Our target is an OmpA family protein from Vibrio, possibly just one domain of it: FCEPPKPDRKIYMAMTPHFDFDKSELKPEDLAKLDSFTDKLQGLQGSILVAGHTDQIGSLSYNEKLAQRRASEVVKYLKTKIDPSQFLWEVKSFGELQPVIKERSKEANALNRRAFLVFKEGAHTHVTD

We start from this minibinder of 73 residues: SFMRMLRAMSLTTLFELYIKSRAVMEKKGFTEDQVQEVLGNINDRTMGKLPKDVQREIMKIVRELYERELAAQ

Structure prediction before any mutation:
């Protein structure tokens, strides 16, 4: 017996923790923002995408690993705050290969030193909504 | 619609959307907390709280990135 589909409650939440040069440690201000982010996830199901990024200083191989560490630190923190079994996880490292800001400046470098995380409620299927 | 375009974007395109939208809001004098309040929960309701000129600029970015995303598929 199938019910008619409900209008989707489409929650798209995004956050971008920032990192200092060559660091993967989450800053206290970002931890507070991550706490607020995870509070809104309580009782929800869906998909969480976490991607790491770097500026273009250093080798491609080094920056791929740094971006992976940044993404992993975010995932590790999220899993201390939410039930990971309620979510489909995708963790990616883009290193320096997918810069949003391509200019070569201190401002662009700081903007590219980040992780990006997004939550989409109900990942897919009429079953999960 | 706005949400349909967002769902079609790759992770990198969504990150680019966030960065470019932040730049629009910062130029208009929004604080970091105000930016996070809107862009940290992106939907028709939070976007609708923005001034119309800001909404128009961000929606231009959304459409451009969405069209680029489709062309890459």
């Amino acid at each position: 017996f199938c019910e008619p589909p409900k209008p989707d409650r489409k929650i798209y939440m995004a956050m971008t923790p920032h990192f200092d040069f060559d660091k993967s440690e989450l800053k206290p201000e970002d931890l507070a923002k991550l706490d607020s982010f995870t509070d809104k996830l309580q009782g929800l199901q869906g998909s969480i995408l976490v991607a790491g990024h770097t500026d273009q200083i250093g080798s491609l191989s080094y920056n791929e690993k740094l971006a992976q560490r940044r993404a992993s630190e975010v995932v590790k923190y999220l899993k201390t705050k939410i039930d990971p079994s309620q979510f489909l996880w995708e963790v990616k490292s883009f290193g320096e290969l997918q810069p949003v800001i391509k200019e070569r400046s201190k401002e662009a470098n700081a903007l590219n030193r980040r992780a990006f995380l997004v939550f989409k409620e109900g990942a897919h299927t009429h079953v999960t909504d | 619609s706005f949400m349909r375009m967002l769902r079609a974007m790759s992770l990198t395109t969504l990150f680019e959307l966030y960065i470019k939208s932040r730049a629009v809001m910062e130029k208009k004098g929004f604080t970091e907390d105000q930016v996070q309040e809107v862009l940290g929960n992106i939907n028709d309701r939070t976007m609708g709280k923005l001034p119309k000129d800001v909404q128009r600029e961000i929606m231009k970015i959304v459409r451009e990135l969405y069209e680029r995303e489709l062309a890459a598929q």

Let's see how it sits. From the binder's second helix, L11 rests against target L49, L14 against target Y12 and K120, F15 against target H53 and F116, and Y18 against target T16 and F116. Binder L6 and I42 also lean on target Y12, while Q36 and G40, in the binder's third helix, hydrogen-bond to the backbone of target A14.

Every structure and every effect on binding here comes from computation, not experiment. Each mutant is made from, and compared with, the best binder so far, which we call the reference.

## Mutant 1: N41V

We begin in a binder loop, where N41 only grazes target Y12 and M13. According to the prediction, N41V makes the binder worse at holding the target. The mutant cannot be placed reliably, so we have no new contacts to inspect. Perhaps the loop needs a backbone shape that asparagine adopts more easily than valine.

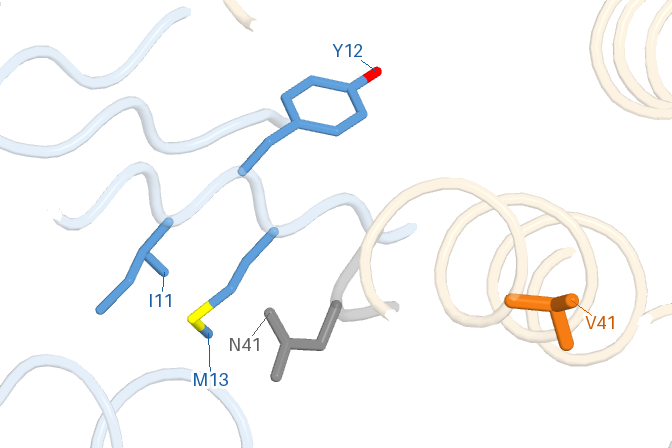
N41V laid onto the reference pose, with the old side chain gray, the new one orange, and target I11, Y12 and M13 blue. Only one of the repeated predictions is pictured each time, with dashes for its possible hydrogen bonds; the description keeps to bonds found in a majority of the models.

## Mutant 2: L14Q

L14Q puts a polar amide in the second helix, where leucine lies against target Y12 and K120. As far as binding goes, the mutation is predicted to be detrimental. No dependable pose emerges, but an aromatic ring and a lysine's carbon chain plausibly prefer a greasy neighbor.

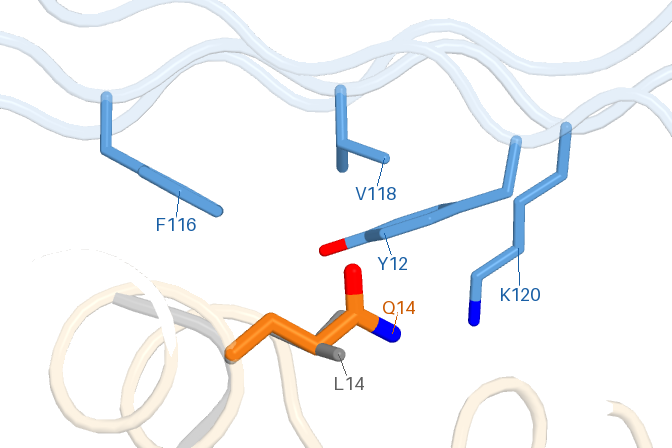
L14Q laid onto the reference pose, with target Y12, F116, V118 and K120.

## Mutant 3: I19T

Further along that helix, I19T shrinks a side chain that just brushes target V100 and R114. This mutant's computed binding parallels the reference, which we keep. Threonine finds no lasting contact, while binder Y18 picks up target A14. Apparently the isoleucine contributes little.

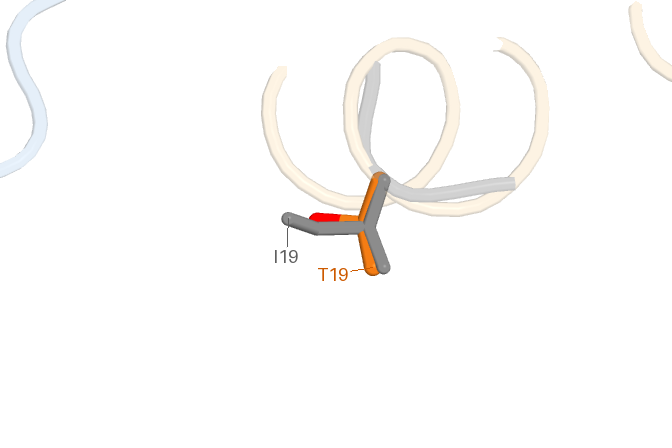
I19T, with the old binder laid onto the new pose and no target residue near enough to draw.

## Mutant 4: L14I

L14I moves the branch point of the side chain facing target Y12 and K120. Set against the reference, its predicted binding is about equivalent, and we leave it behind. Isoleucine keeps target Y12 but not K120, and binder Y18 gains target A14. A hydrocarbon of the same size seems an adequate substitute.

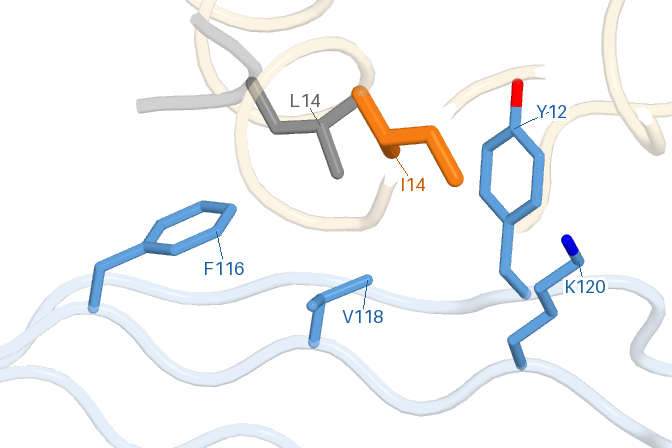
L14I beside target Y12, F116, V118 and K120.

## Mutant 5: L14W

Now L14W brings a broad double ring to the same spot by target Y12 and K120. The computed verdict is probably a worse binder. We get no trustworthy pose, so crowding by tryptophan is only a guess.

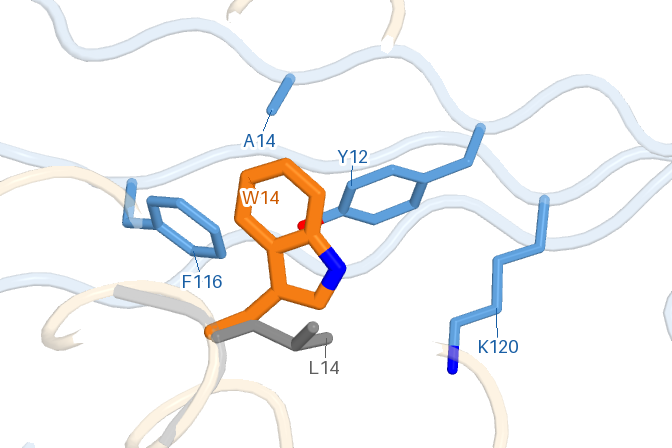
L14W laid onto the reference pose, with target Y12, A14, F116 and K120.

## Mutant 6: M9Y

M9Y changes a loop residue in faint contact with target K120. The prediction leaves the binder no better or worse at holding the target, so the reference stands. Binder Y9 hydrogen-bonds to target K120 through its own backbone, something that presumably needs no tyrosine ring.

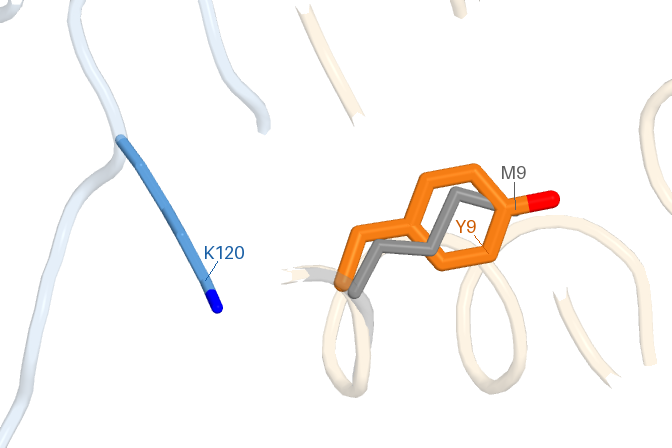
M9Y near target K120, with the old binder laid onto the new pose.

## Mutant 7: F15E

In the second helix, F15E swaps an acid for the ring lying against target H53 and F116. For binding, the mutation is predicted to be beneficial, and it becomes our reference. Glutamate keeps both contacts, adding a hydrogen bond to target H53 and a salt bridge with target R114. Binder Y18 also gains target A14. The likely lesson is that this patch has polar partners that phenylalanine leaves unused.

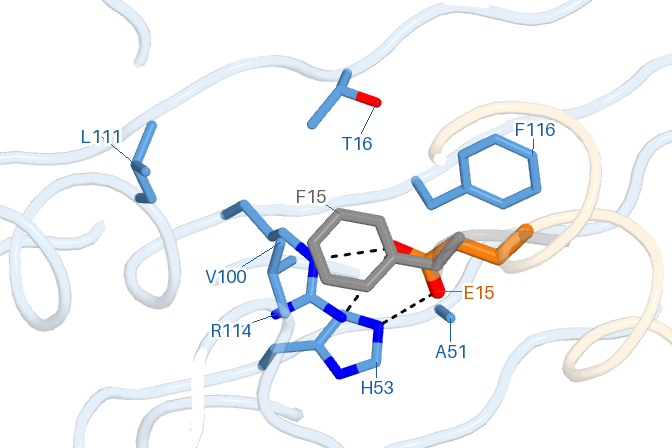
F15E among target residues including H53, R114 and F116.

## Mutant 8: L14F

In our new reference, binder L14 sits against target V118 and K120, and L14F makes it aromatic. The mutant's modelled binding underperforms the reference. Phenylalanine keeps those neighbors and adds target Y12 and F116, but binder R7 loses its backbone hydrogen bond to target K120. The extra bulk may disturb the fit nearby.

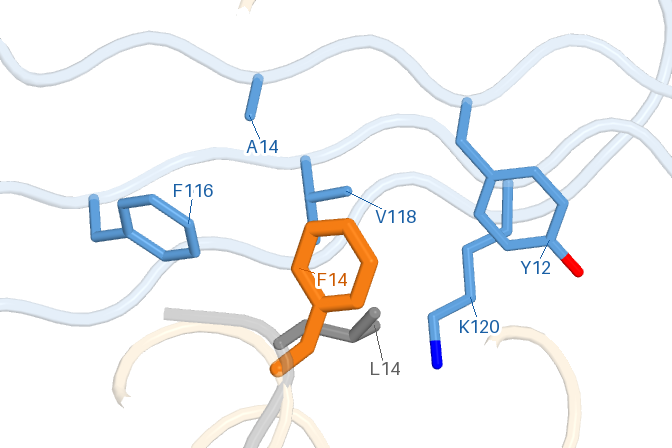
L14F with target Y12, A14, F116, V118 and K120.

## Mutant 9: L14Y

L14Y offers target V118 and K120 a ring with a hydroxyl in place of leucine. Compared with the reference, predicted binding is weaker. Tyrosine meets target Y12, F116 and V118, but not K120. Binder T12 gains target F94, while binder L11 loses target A51. Again, a ring may be too large to let the helix settle.

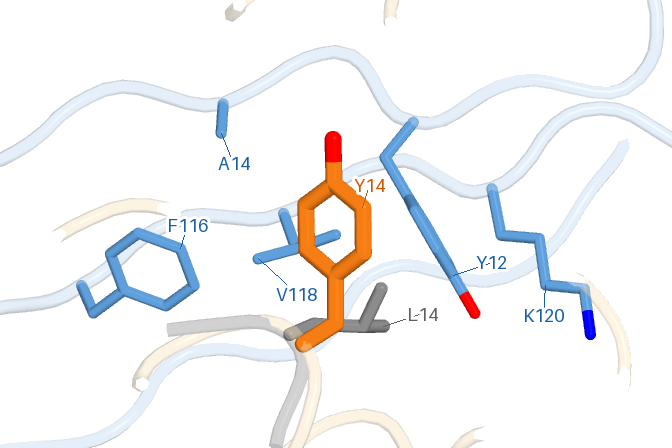
L14Y with target Y12, A14, F116, V118 and K120.

## Mutant 10: L39I

Over in the third helix, L39I alters a residue that hardly reaches target A14. The prediction reads as probably a worse binder. Isoleucine is just as peripheral, but contacts change elsewhere: binder T12 gains target F94 and Q98, while binder R7 and L14 both lose target K120. The local contact does not explain the result.

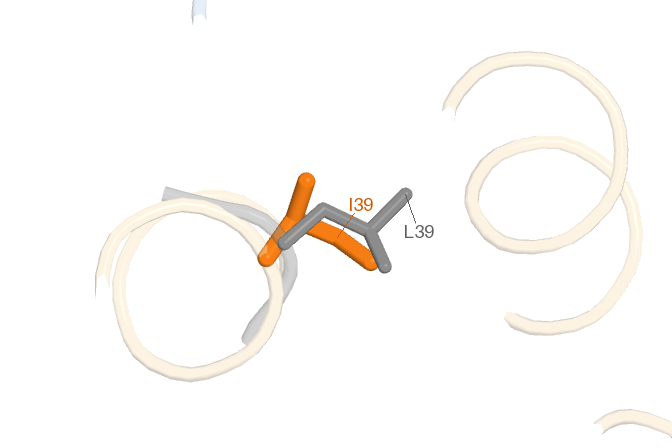
L39I, with no target residue close enough to draw.

## Mutant 11: L6V

L6V shortens a side chain in the first helix that leans on target Y12. According to the prediction, this makes the binder worse at holding the target. Valine still reaches that tyrosine, but binder M3 loses target K10, and binder R7 and L14 lose target K120. Valine is less at home in helices and may unsettle this one.

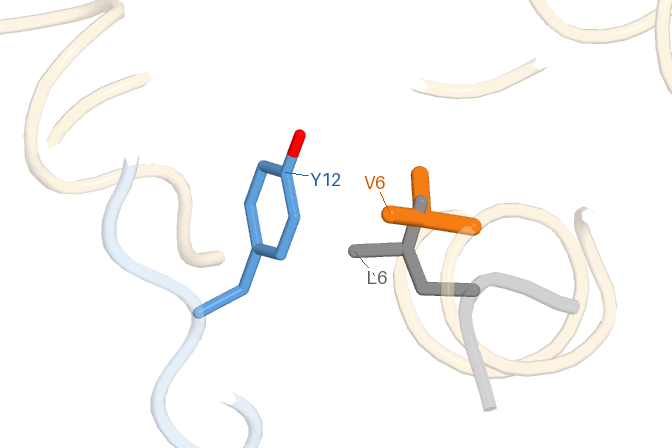
L6V beside target Y12.

## Mutant 12: L39N

L39N puts a polar residue where leucine skims target A14. As far as binding goes, the computed effect is detrimental. Asparagine's backbone now hydrogen-bonds to that of target A14, yet binder R7 and L14 lose target K120, and binder E15 no longer nestles against target H53. Leucine may be supporting the binder's own shape.

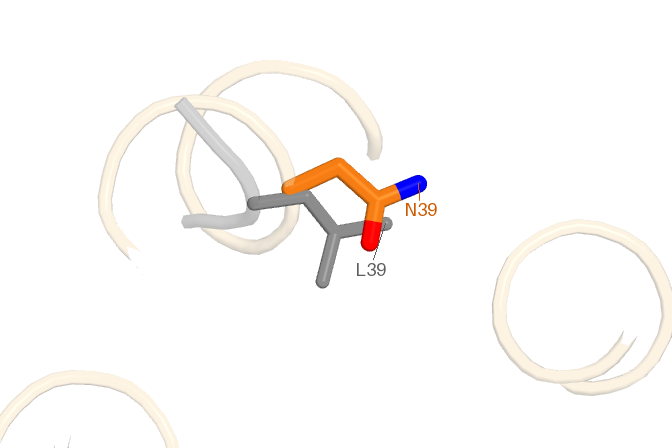
L39N, with no target residue within drawing range.

## Mutant 13: R7E

R7E reverses a charge in the first helix. The arginine forms a salt bridge with target D8, sits near the positive target K10, and makes backbone hydrogen bonds to target Y12 and K120. This mutant's predicted binding far outperforms the reference, so we carry F15E+R7E forward.

The pose shifts, with binder E7 keeping the backbone bond to target K120. Binder M3, L11 and T12 gain target I11, V118 and F94, respectively, while binder M3, L6 and L14 give up target K10, Y12 and K120. Relieving repulsion from target K10 may allow a better seating, worth more than the lost salt bridge.

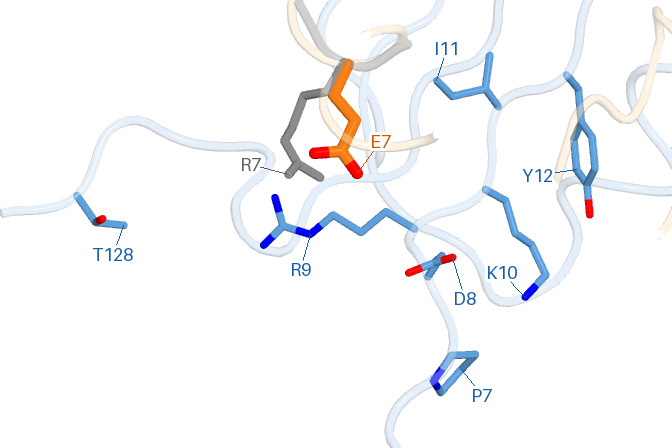
R7E with target residues including D8, R9, K10 and Y12.

## Mutant 14: N41M

Binder N41 now rests against target Y12, and N41M makes this loop residue longer and greasier. Against the reference, predicted binding is far weaker. The pose moves, methionine only grazes target I11, Y12 and M13, and binder E7 loses its bond to target K120. As with valine, the loop may miss its compact, polar asparagine.

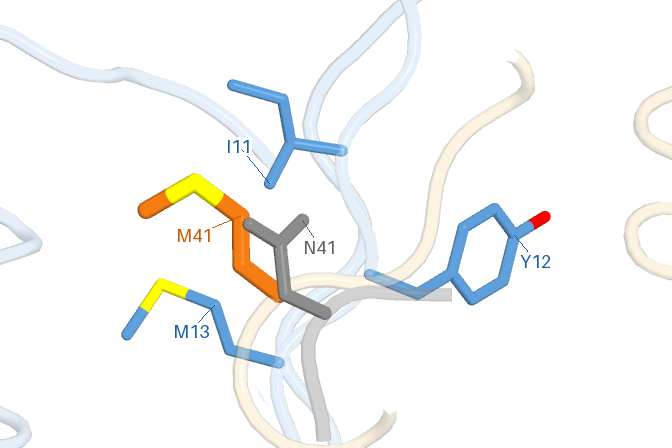
N41M near target I11, Y12 and M13.

## Mutant 15: N41Y

N41Y replaces the same asparagine, next to target Y12, with an aromatic residue. Computation marks it as probably a much worse binder. Tyrosine lies against target I11 and M13 instead, while binder I42 loses target I11 and binder I19 loses target M15. Its new contacts seem to come at the expense of existing ones.

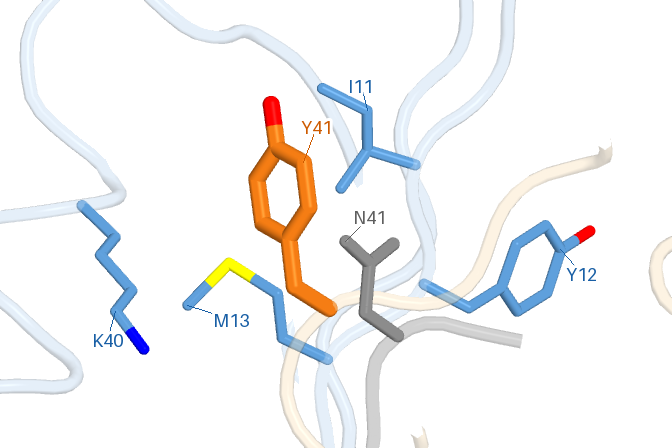
N41Y near target I11, Y12, M13 and K40.

## Mutant 16: E15Q

E15Q neutralizes the glutamate that touches target M15, H53 and F116, hydrogen-bonds to that histidine and pairs with target R114. The prediction has the binder holding the target about as well as before, so glutamate stays. Glutamine loses the salt bridge but retains the bond to target H53 and contact with target F116. That suggests the charge is dispensable.

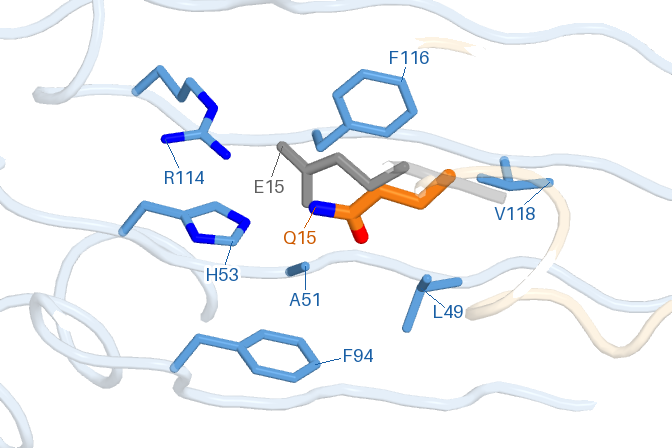
E15Q among target residues including H53, R114 and F116.

## Mutant 17: I19V

I19V trims a side chain in the second helix that now contacts target M15 and V100. For binding, the mutation is predicted to be neutral, and the reference stands. Valine keeps only target V100, so the contact with target M15 appears to matter little.

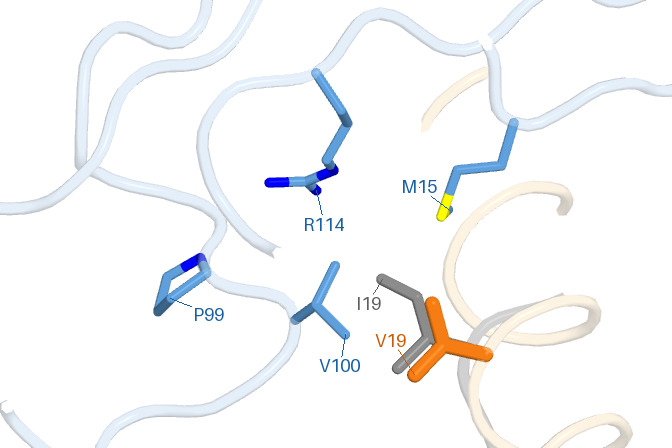
I19V with target M15, P99, V100 and R114.

## Mutant 18: G40A

G40A adds a methyl group in the third helix, where glycine's backbone hydrogen-bonds to that of target M13. The mutant's computed binding falls far below the reference. Alanine loses that bond and merely brushes target M13, A14 and K40. Binder L39 and I42 form backbone bonds with target A14 and Y12 instead. Probably even a methyl obstructs the close approach that glycine allows.

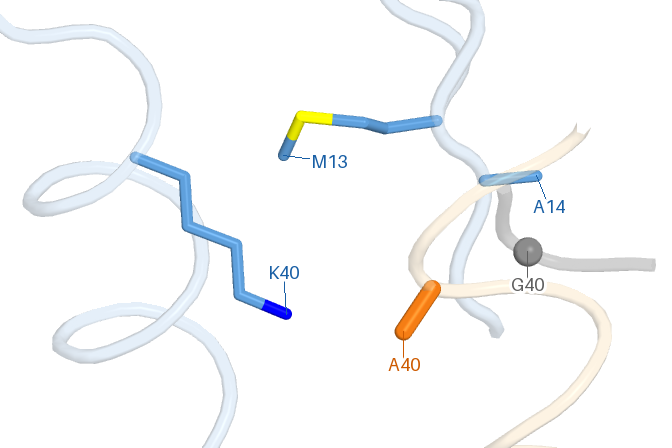
G40A beside target M13, A14 and K40.

## Mutant 19: E15I

E15I substitutes a hydrocarbon for the glutamate that bonds with target H53 and R114 and touches target M15 and F116. Set against the reference, predicted binding is far weaker. The pose shifts, and isoleucine meets target H53, F94 and F116 with neither polar interaction. Since glutamine is tolerated, the missing hydrogen bond is the likelier cause.

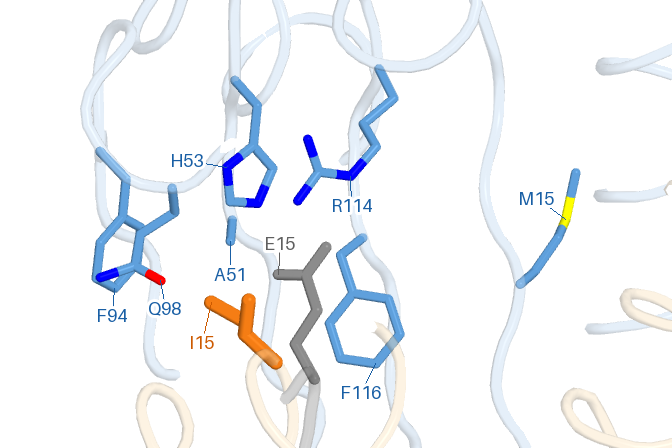
E15I among target residues including H53, F94, R114 and F116.

## What this target wants

Our best design is F15E+R7E, predicted to bind far better than the start, with a confidently modelled interface: SFMRMLEAMSLTTLEELYIKSRAVMEKKGFTEDQVQEVLGNINDRTMGKLPKDVQREIMKIVRELYERELAAQ

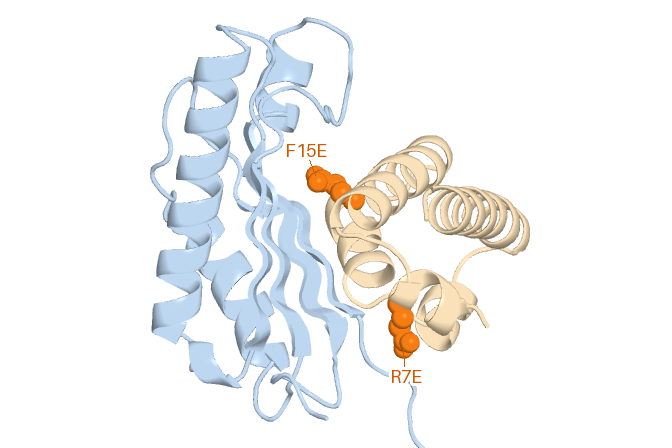
The final complex, with the target pale blue, the binder pale orange, and binder E7 and E15 as orange spheres.

So what do the predictions favor? The binder's second helix carries much of the interface, with L11, L14 and Y18 covering a largely hydrophobic surface that includes target M13, M15, L49, F116 and V118. At binder position 14, they favor leucine or isoleucine over rings or an amide. At position 15, they favor a hydrogen-bonding partner for target H53, either glutamate or glutamine, over a purely hydrophobic residue. At binder position 7, glutamate is strongly preferred to arginine.

Along the target strand from I11 to A14, the predictions favor keeping binder G40 for its backbone bond and N41 beside it, and avoiding added bulk at the first or hydrophobic replacements at the second. Binder L6 and L39 are best left alone despite their limited direct roles, while positions 9 and 19 tolerate the mutations tried. Above all, a side chain that touches more of this target does not necessarily improve predicted binding, so always look at what its neighbors give up.